Side-chain swaps in a minibinder against a MarR-type protein

The target was an HTH marR-type domain-containing protein, a member of a helix-turn-helix family best known for regulating bacterial genes. The sequence used here may represent just one domain of it.

Target sequence: MNGVELFLLGRTLMKIGEEAMPTEGIGPQTTSVRTVLVVVTDLREHPETSVGEIAARTGLPQSAVSGAVARLKEAGSIVTETDPRDRRRVLIRHAPEVSARLAHVRASSIEGAIASAAGTDDPEQVAEIVAMLQALARRLSPGDTPAHR

The binder was a miniprotein of 92 residues, starting from this sequence: SKEIQERYDDLMELIEDLEKKAATLSPDDRKLWERFIKDLKDLGKTAEKILSFLNSNPGAEKELEDHKFDFKEDLESHKKVAKFLIKNTPPQ

This is the structural model for those sequences.
């Protein structure tokens, strides 16, 4: 397996993850699914932060981060408050309870997306792929996050 | 959006160029190139959805900044991989 093959596998895995989410892609939504996921993931690593800090860490435009934060706040996933040291800065924290939207993202089943990507209806083949992905996820876990790329 | 349209046109040009070159390659080299071209075409479908949405919603350009950013980043990554693919596949 060369680097191009690995890149294409990564692209396939990203598409499986996006398809497994309960969304219509670009449809009537103003904020991309990917942007929301990136912001949610960053907030797990940085539980009290700001739009500017998220944008700096993730490389997303500030306007995109603001849109995702607004959607997460509207969904009840996060709360915001004005920074007492700088009234132009808004601090972002996790809400005490997980929102229904965020719960749907976390609980979304990947089996349908895997079945489609692999071109199979066989539940045993799908379960085998899930097990391999889980094993890879454990070995490549961010618990020892590689400083790679 | 004029910006996304220009990048979409660049992408279509890249796909066409890679398809022409792939037709001259060995079966083994062509197989990898065809997989990569297919992924470029999937990226093109994403750009088409952005353009279609803007045609239906002319005032929505600012609201799609994250979608535009995602496409631009994906296109830049694919251009880097395309250069590597070409460099590591000898011409015949």
């Amino acid at each position: 397996m060369n680097g191009v093959e690995l890149f294409l596998l990564g692209r396939t895995l990203m598409k499986i993850g996006e398809e497994a989410m309960p969304t219509e892609g670009i449809g009537p939504q103003t904020t991309s699914v990917r942007t929301v996921l990136v912001v949610v993931t960053d907030l797990r690593e940085h539980p009290e932060t700001s739009v500017g800090e998220i944008a700096a860490r993730t490389g997303l435009p500030q306007s995109a981060v603001s849109g995702a934060v607004a959607r997460l706040k509207e969904a009840g996933s996060i709360v915001t408050e004005t920074d007492p040291r700088d009234r132009r800065r808004v601090l972002i924290r996790h809400a005490p309870e997980v929102s229904a939207r965020l719960a749907h993202v976390r609980a979304s089943s990947i089996e349908g997306a895997i079945a489609s990507a692999a071109g199979t209806d066989d539940p045993e083949q799908v379960a085998e792929i899930v097990a391999m992905l889980q094993a890879l996820a454990r070995r490549l876990s961010p618990g020892d996050t590689p400083a790679h790329r | 959006s004029k910006e996304i349209q220009e990048r979409y046109d660049d992408l279509m040009e890249l796909i066409e160029d890679l398809e022409k070159k792939a037709a001259t390659l060995s079966p083994d080299d062509r197989k990898l190139w065809e997989r990569f071209i297919k992924d470029l075409k999937d990226l093109g479908k994403t750009a088409e959805k952005i353009l279609s949405f803007l045609n239906s919603n002319p005032g929505a350009e600012k609201e799609l900044e994250d979608h535009k950013f995602d496409f631009k980043e994906d296109l830049e990554s694919h251009k880097k991989v395309a250069k590597f693919l070409i460099k590591n596949t000898p011409p015949q």

The site on the target included a helical stretch near the N-terminus, carrying the hydrophobic Val4, Phe7 and Leu8 and the positively charged Arg11 and Lys15. It continued across the loop of Thr30, Thr31 and Ser32, the helix bearing Arg34, Thr35 and Val38, and a patch formed by Leu60, Pro61 and Ala64. The binder faced this surface with its second and third helices.

All the structures and binding effects described here came from computer prediction, not from laboratory experiments. Each variant was made from the best design so far and compared with it.

1. With H78Y, the binder was expected to bind more tightly than the starting design. His78, on the binder's third helix, had rested against the target's Phe7 and Arg11. Tyrosine kept that packing and added a hydrogen bond to Arg11. Elsewhere, the binder's Asp39 lost its packing and salt bridge with Arg11, and its His67 lost contact with the target's Thr31. Tyrosine plausibly suited this spot because it offers a ring to lie against the neighboring side chains and a hydroxyl that can accept a hydrogen bond from arginine. The swap was carried forward.

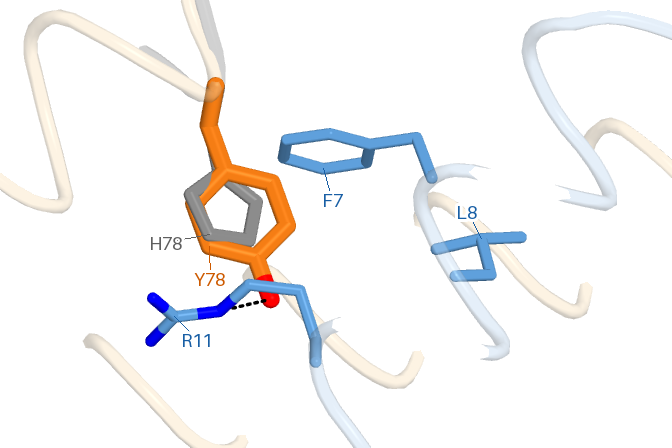
The H78Y swap beside the target's Phe7, Leu8 and Arg11, with the old side chain in gray, the new one in orange and target residues in blue. Each close-up shows one of several predicted models, with close polar atoms joined by dashes; the text counts only contacts that most of the models share.

2. For the Y78W variant, predicted affinity was far lower than for the best design so far. Where the binder's Tyr78 had packed on the target's Phe7 and Arg11 and hydrogen-bonded to the arginine, tryptophan gave no reliable model of the complex, so there were no new contacts to inspect. Its larger ring system may not have fitted, and it lacks an oxygen to accept the hydrogen bond. Being aromatic was apparently not enough, and Tyr78 stayed.

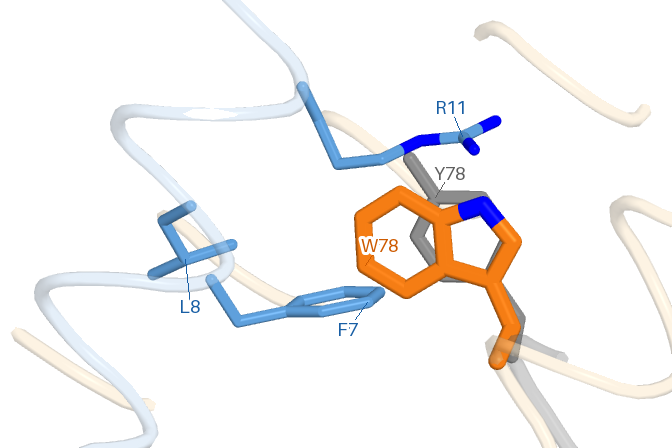
The Y78W swap, shown with the target's Phe7, Leu8 and Arg11.

3. D74H likely made the binder a much looser one, according to the prediction. Asp74, one turn from Tyr78 on the third helix, had formed salt bridges with the target's Arg11 and Arg34 and also packed against Arg11. With histidine there, the binder could not be placed on the target with any confidence. Histidine is bulkier and mostly uncharged at neutral pH, so a reasonable inference is that the arginines had lost a negative partner they needed. Asp74 was retained.

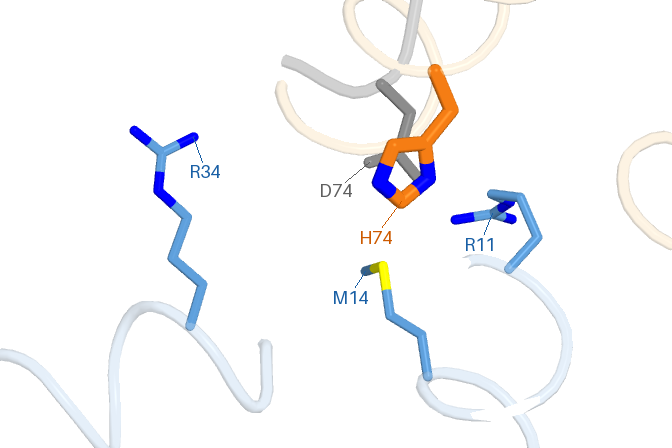
Position 74 of the binder in the D74H swap, with the target's Arg11, Met14 and Arg34.

4. Relative to the best design so far, D70F was predicted to bind better. Asp70, also on the third helix, had hydrogen-bonded to the target's Ser32 and leaned on Arg34. Phenylalanine gave up the hydrogen bond but packed against Arg34, Thr35, Val38 and Leu60. The binder's neighboring residues adjusted too: Asp66 gained hydrogen bonds to the target's Ser32 and Thr35, and Glu65 came to rest on Pro61 while Phe69 lost touch with it. The ring seems to have covered a largely nonpolar patch that the short, charged aspartate left unused. Phe70 joined Tyr78 in the best design so far.

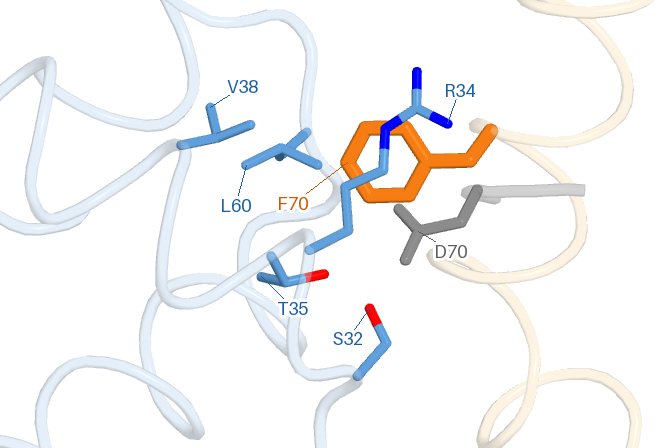
The D70F swap among the target's Ser32, Arg34, Thr35, Val38 and Leu60.

5. The swap modeled in this variant was L32K, and it appeared to impair binding. The binder's Leu32, on its second helix, had packed against the target's Val4, whereas lysine made no consistent contact with the target. Leucine's branched hydrocarbon is a natural match for valine, while lysine is flexible and has a charged tip that favors water. Losing that small hydrophobic contact probably accounted for the decline, and the leucine was kept.

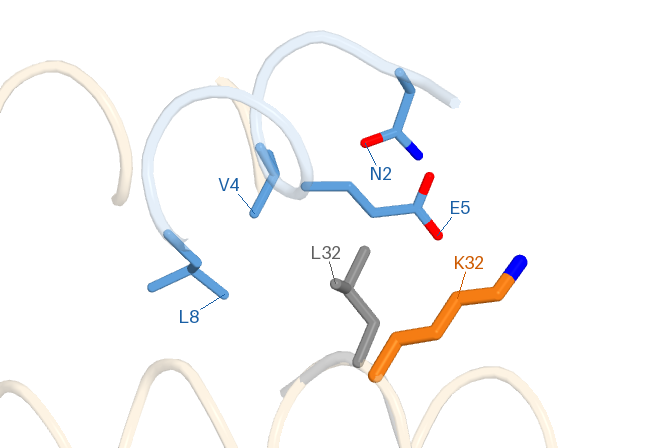
The L32K swap, drawn with the target's Asn2, Val4, Glu5 and Leu8.

6. With V81W, the binder was expected to bind about as tightly as before. Val81, on the third helix, had sat against the target's Val4 and Phe7. Tryptophan touched the same residues and reached Gly3 as well. The binder's Phe36 also picked up packing on Val4, and its Asp74 on Arg11. There was evidently room for a large hydrophobic side chain, but the added contacts brought no clear predicted benefit, perhaps because valine already covered the useful surface. The swap was not adopted.

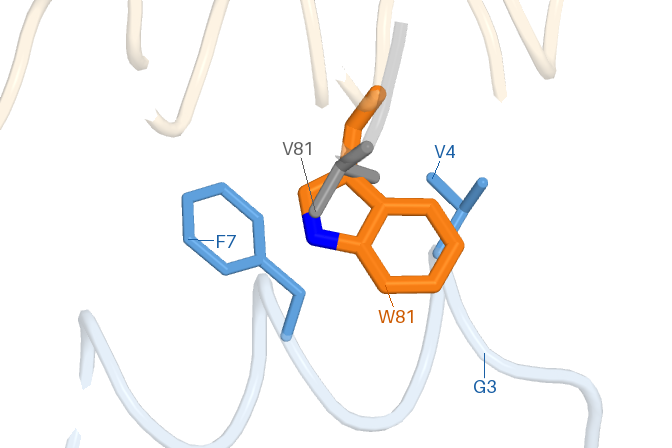
The V81W swap next to the target's Gly3, Val4 and Phe7.

7. For the F69M variant, predicted affinity was higher than for the best design so far. Phe69, on the binder's third helix, had been lying against the target's Gly59 and Leu60, and methionine lay against Leu60 and Pro61 instead. The binder's His67 gained a hydrogen bond to the backbone of the target's Ser32, and Asp74 gained packing on Arg11, although Phe70 lost contact with Val38. Methionine is hydrophobic but more pliable than a ring, which may have let it follow the target's loop and helped the helix settle. Met69 was carried forward alongside Phe70 and Tyr78.

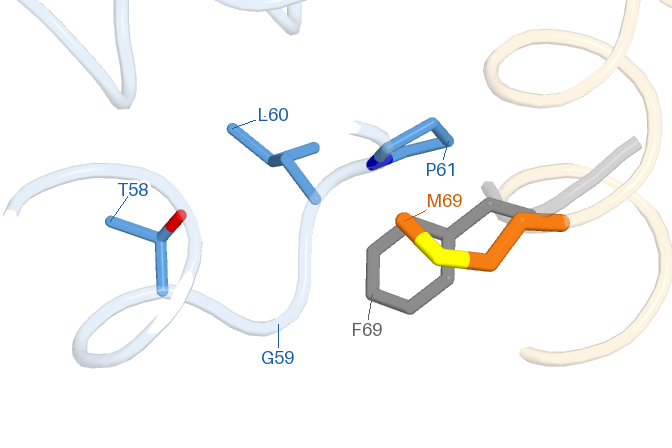
The F69M swap by the target's Thr58, Gly59, Leu60 and Pro61.

8. L64M likely left the binder neither tighter nor looser in the prediction. Leu64, on the third helix, had only grazed the target's Thr30, and methionine found no lasting contact there. The binder's Met69 also lost its packing on the target's Pro61. Exchanging one medium-sized hydrophobic residue for another at the fringe of the interface seemed to matter little, so Leu64 remained.

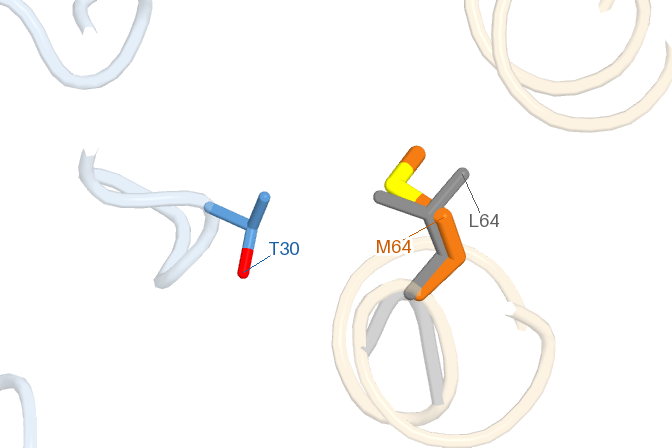
The L64M swap and the target's Thr30.

9. Relative to the best design so far, E63Q was predicted to bind about the same. The binder's Glu63, on the third helix, had just brushed the target's Thr30, and glutamine did likewise. Farther along, the binder's Asp74 lost its packing on the target's Arg11. This swap removed a negative charge while preserving the side chain's shape, and since Glu63 had no salt bridge with the target, that charge probably contributed little. The variant was set aside.

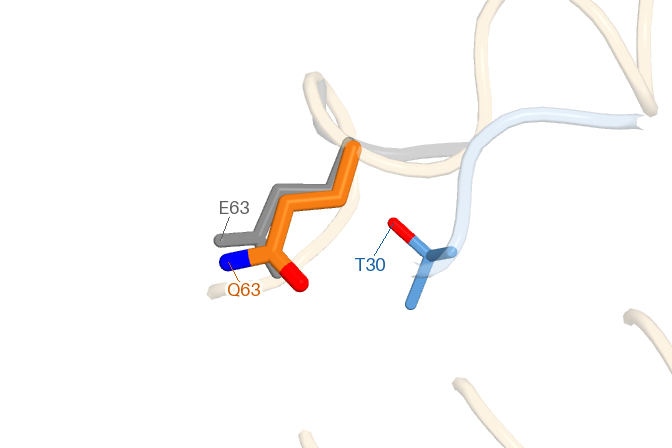
The E63Q swap, shown with the target's Thr30.

10. Here the modeled swap was D66T, and it appeared to impair binding severely. Asp66, on the binder's third helix, had hydrogen-bonded to the backbone of the target's Ser32 and to Thr35, while packing on Ala64. Threonine kept none of this and touched only Pro61. The binder's His67 also lost its hydrogen bonds to the backbone of the target's Thr30 and Ser32. An uncharged side chain that branches close to the backbone presumably could not stand in for the carboxylate, and the surrounding polar network came apart with it. Asp66 stayed.

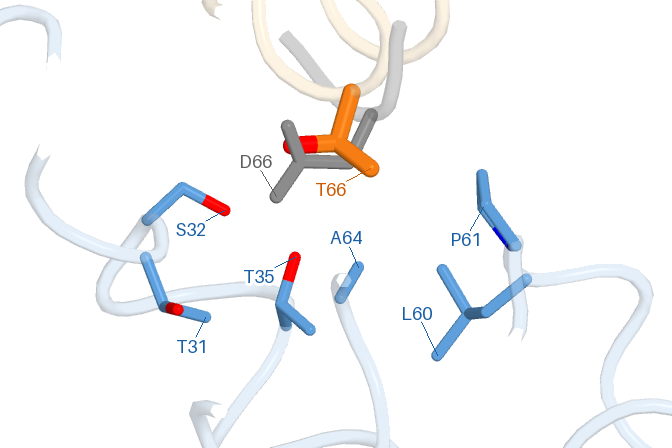
The D66T swap amid the target's Thr31, Ser32, Thr35, Leu60, Pro61 and Ala64.

11. With D66N, the binder was expected to bind far less tightly. Asparagine preserved the hydrogen bond to the target's Thr35 and the packing on Ala64, and it added packing on Thr35, but the bond to the Ser32 backbone disappeared. The binder's His67 gained a hydrogen bond to the backbone of the target's Gln29 and packing on Thr30 and Thr31, evidently without making up the difference. Asparagine is nearly the same shape as aspartate, so shape alone did not seem to suffice. Both swaps at this position removed the negative charge and the Ser32 backbone bond, suggesting that the carboxylate itself mattered, and Asp66 was again kept.

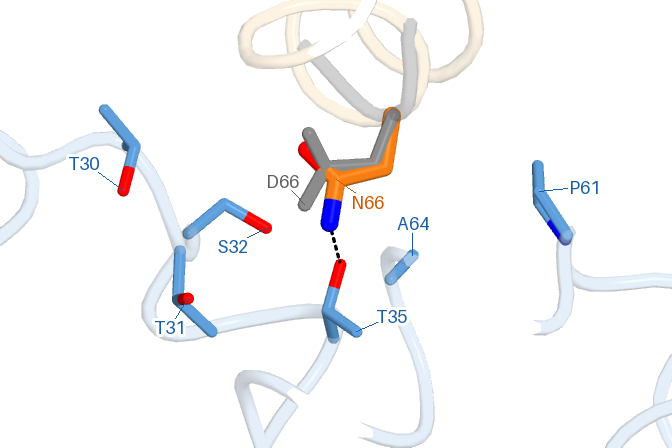
The D66N swap with the target's Thr30, Thr31, Ser32, Thr35, Pro61 and Ala64.

12. For the L32R variant, predicted affinity was far lower than for the best design so far. The binder's Leu32 had packed on the target's Val4, while arginine made only glancing contact with Asn2 and Glu5. Despite their opposite charges, it formed no salt bridge with Glu5. As with lysine, a long, positively charged side chain had replaced a hydrophobic contact, which was the likely cost. The contacts did not explain why arginine's penalty was so large. Leu32 was left in place.

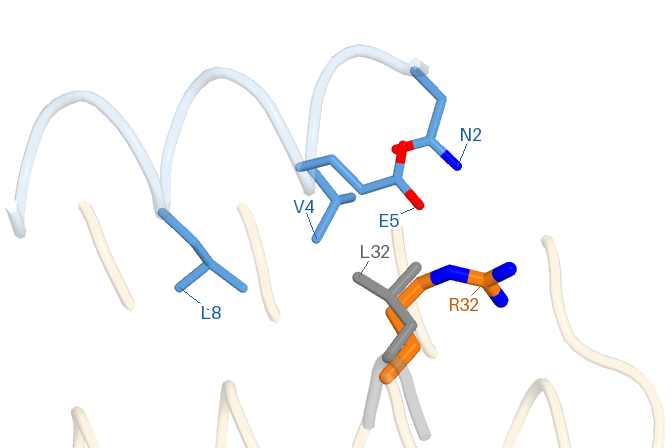
The L32R swap, drawn with the target's Asn2, Val4, Glu5 and Leu8.

13. F36Y likely made the binder neither tighter nor looser in the model. Phe36, on the binder's second helix, had packed against the target's Leu8, and tyrosine did the same. Nearby, the binder's Leu32 gained contact with the target's Glu5. The ring common to both residues apparently did the work, and the added hydroxyl found no hydrogen-bonding partner on the target. Phe36 was retained.

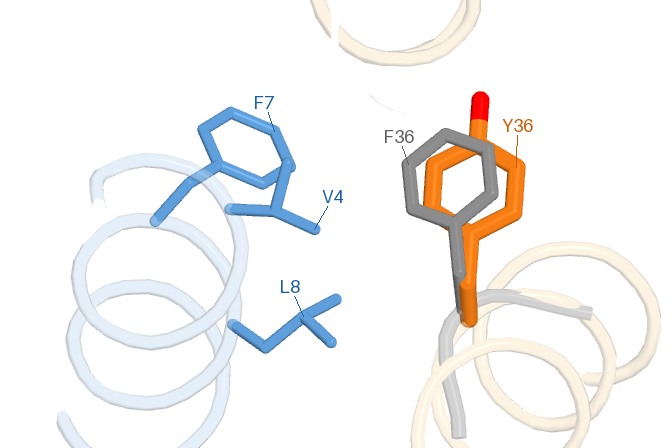
The F36Y swap alongside the target's Val4, Phe7 and Leu8.

14. Relative to the best design so far, F70D was predicted to bind far worse. The binder's Phe70 had been packing on the target's Arg34, Thr35 and Leu60. Restoring the original aspartate brought back the hydrogen bond to Ser32 and kept contact with Arg34, but gave up Thr35 and Leu60. This agreed with the fourth variant, now with Met69 next door: covering the nonpolar surface seemed to be worth more than the hydrogen bond. Even beside an arginine, aspartate formed no salt bridge from this position. Phe70 stayed.

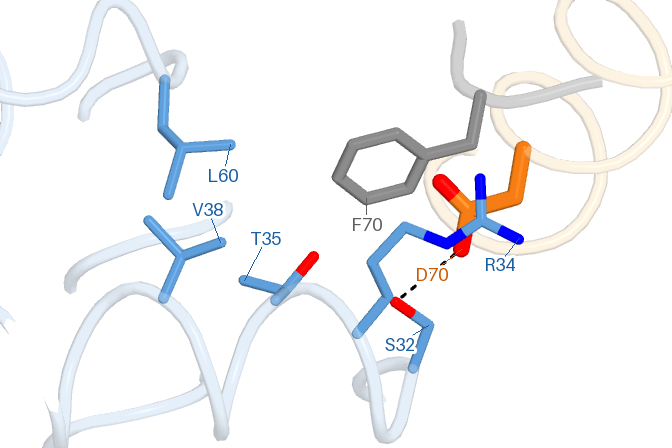
The F70D swap among the target's Ser32, Arg34, Thr35, Val38 and Leu60.

15. The swap modeled in this case was D74I, and it appeared to weaken binding greatly. The binder's Asp74 had packed on the target's Arg11 and made salt bridges with Arg11 and Arg34, while the isoleucine variant yielded no trustworthy bound arrangement. A hydrophobic side chain has no way to balance those positive charges. Histidine and isoleucine are very different residues, so their shared outcome pointed to the missing carboxylate as the probable cause. Asp74 was kept.

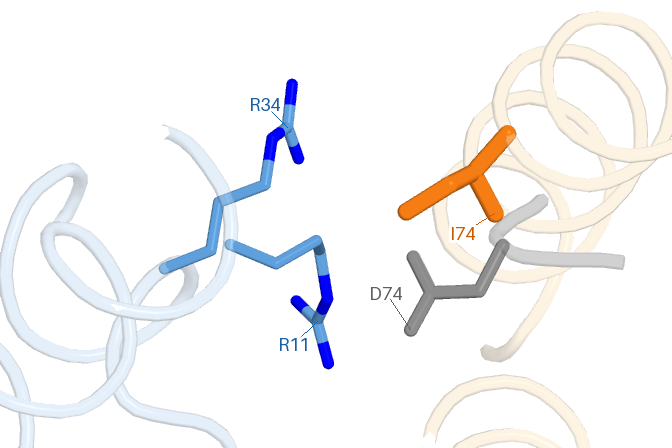
Position 74 of the binder in the D74I swap, with the target's Arg11 and Arg34.

The best design overall was the seventh variant, F69M/D70F/H78Y relative to the start, with all its swaps on the third helix. It was predicted to bind far better than the starting design, and its interface was modeled with confidence.

Final sequence: SKEIQERYDDLMELIEDLEKKAATLSPDDRKLWERFIKDLKDLGKTAEKILSFLNSNPGAEKELEDHKMFFKEDLESYKKVAKFLIKNTPPQ

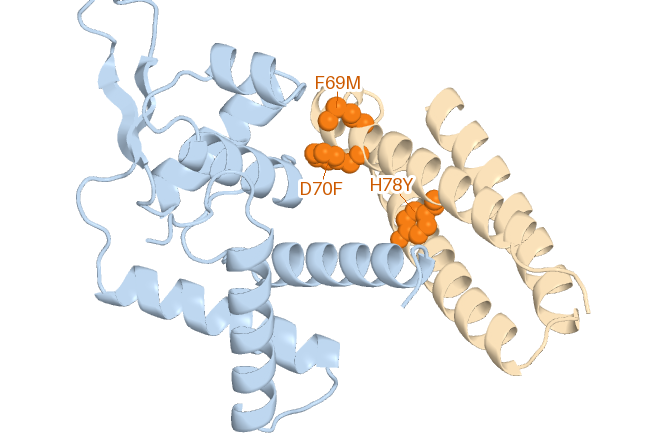
The whole final complex, with the target in pale blue, the binder in pale orange and the side chains that differ from the start as orange spheres.

For this target, the predictions favored a binder whose third helix combined well-placed negative charges with fitted hydrophobic side chains. They called for aspartate at binder position 74, to pair with the target's Arg11 and Arg34, and at position 66, to hydrogen-bond with Thr35 and the Ser32 backbone, with the binder's His67 bonding to the same loop. Between those aspartates, they favored phenylalanine at 70 against the target's Arg34, Thr35 and Leu60, and flexible methionine at 69 against Leu60 and Pro61. At 78 they preferred tyrosine, which packed on the target's Phe7 and hydrogen-bonded to Arg11.

Around the target's Val4 and Leu8, the predictions favored keeping hydrophobic cover, particularly the binder's Leu32. Position 36 accepted either aromatic residue tried, position 81 accepted valine or tryptophan, and conservative swaps at the peripheral positions 63 and 64 made little difference. The binder's Asp39 and Asp42 formed salt bridges with the target's Lys15, and its Phe84 and Leu85 packed on Val4, but these were never varied, so their importance remained untested. The changes the predictions warned against were removing the carboxylate at 66 or 74, even with a lookalike such as asparagine at 66, returning aspartate to 70, putting tryptophan at 78, and placing lysine or arginine at 32.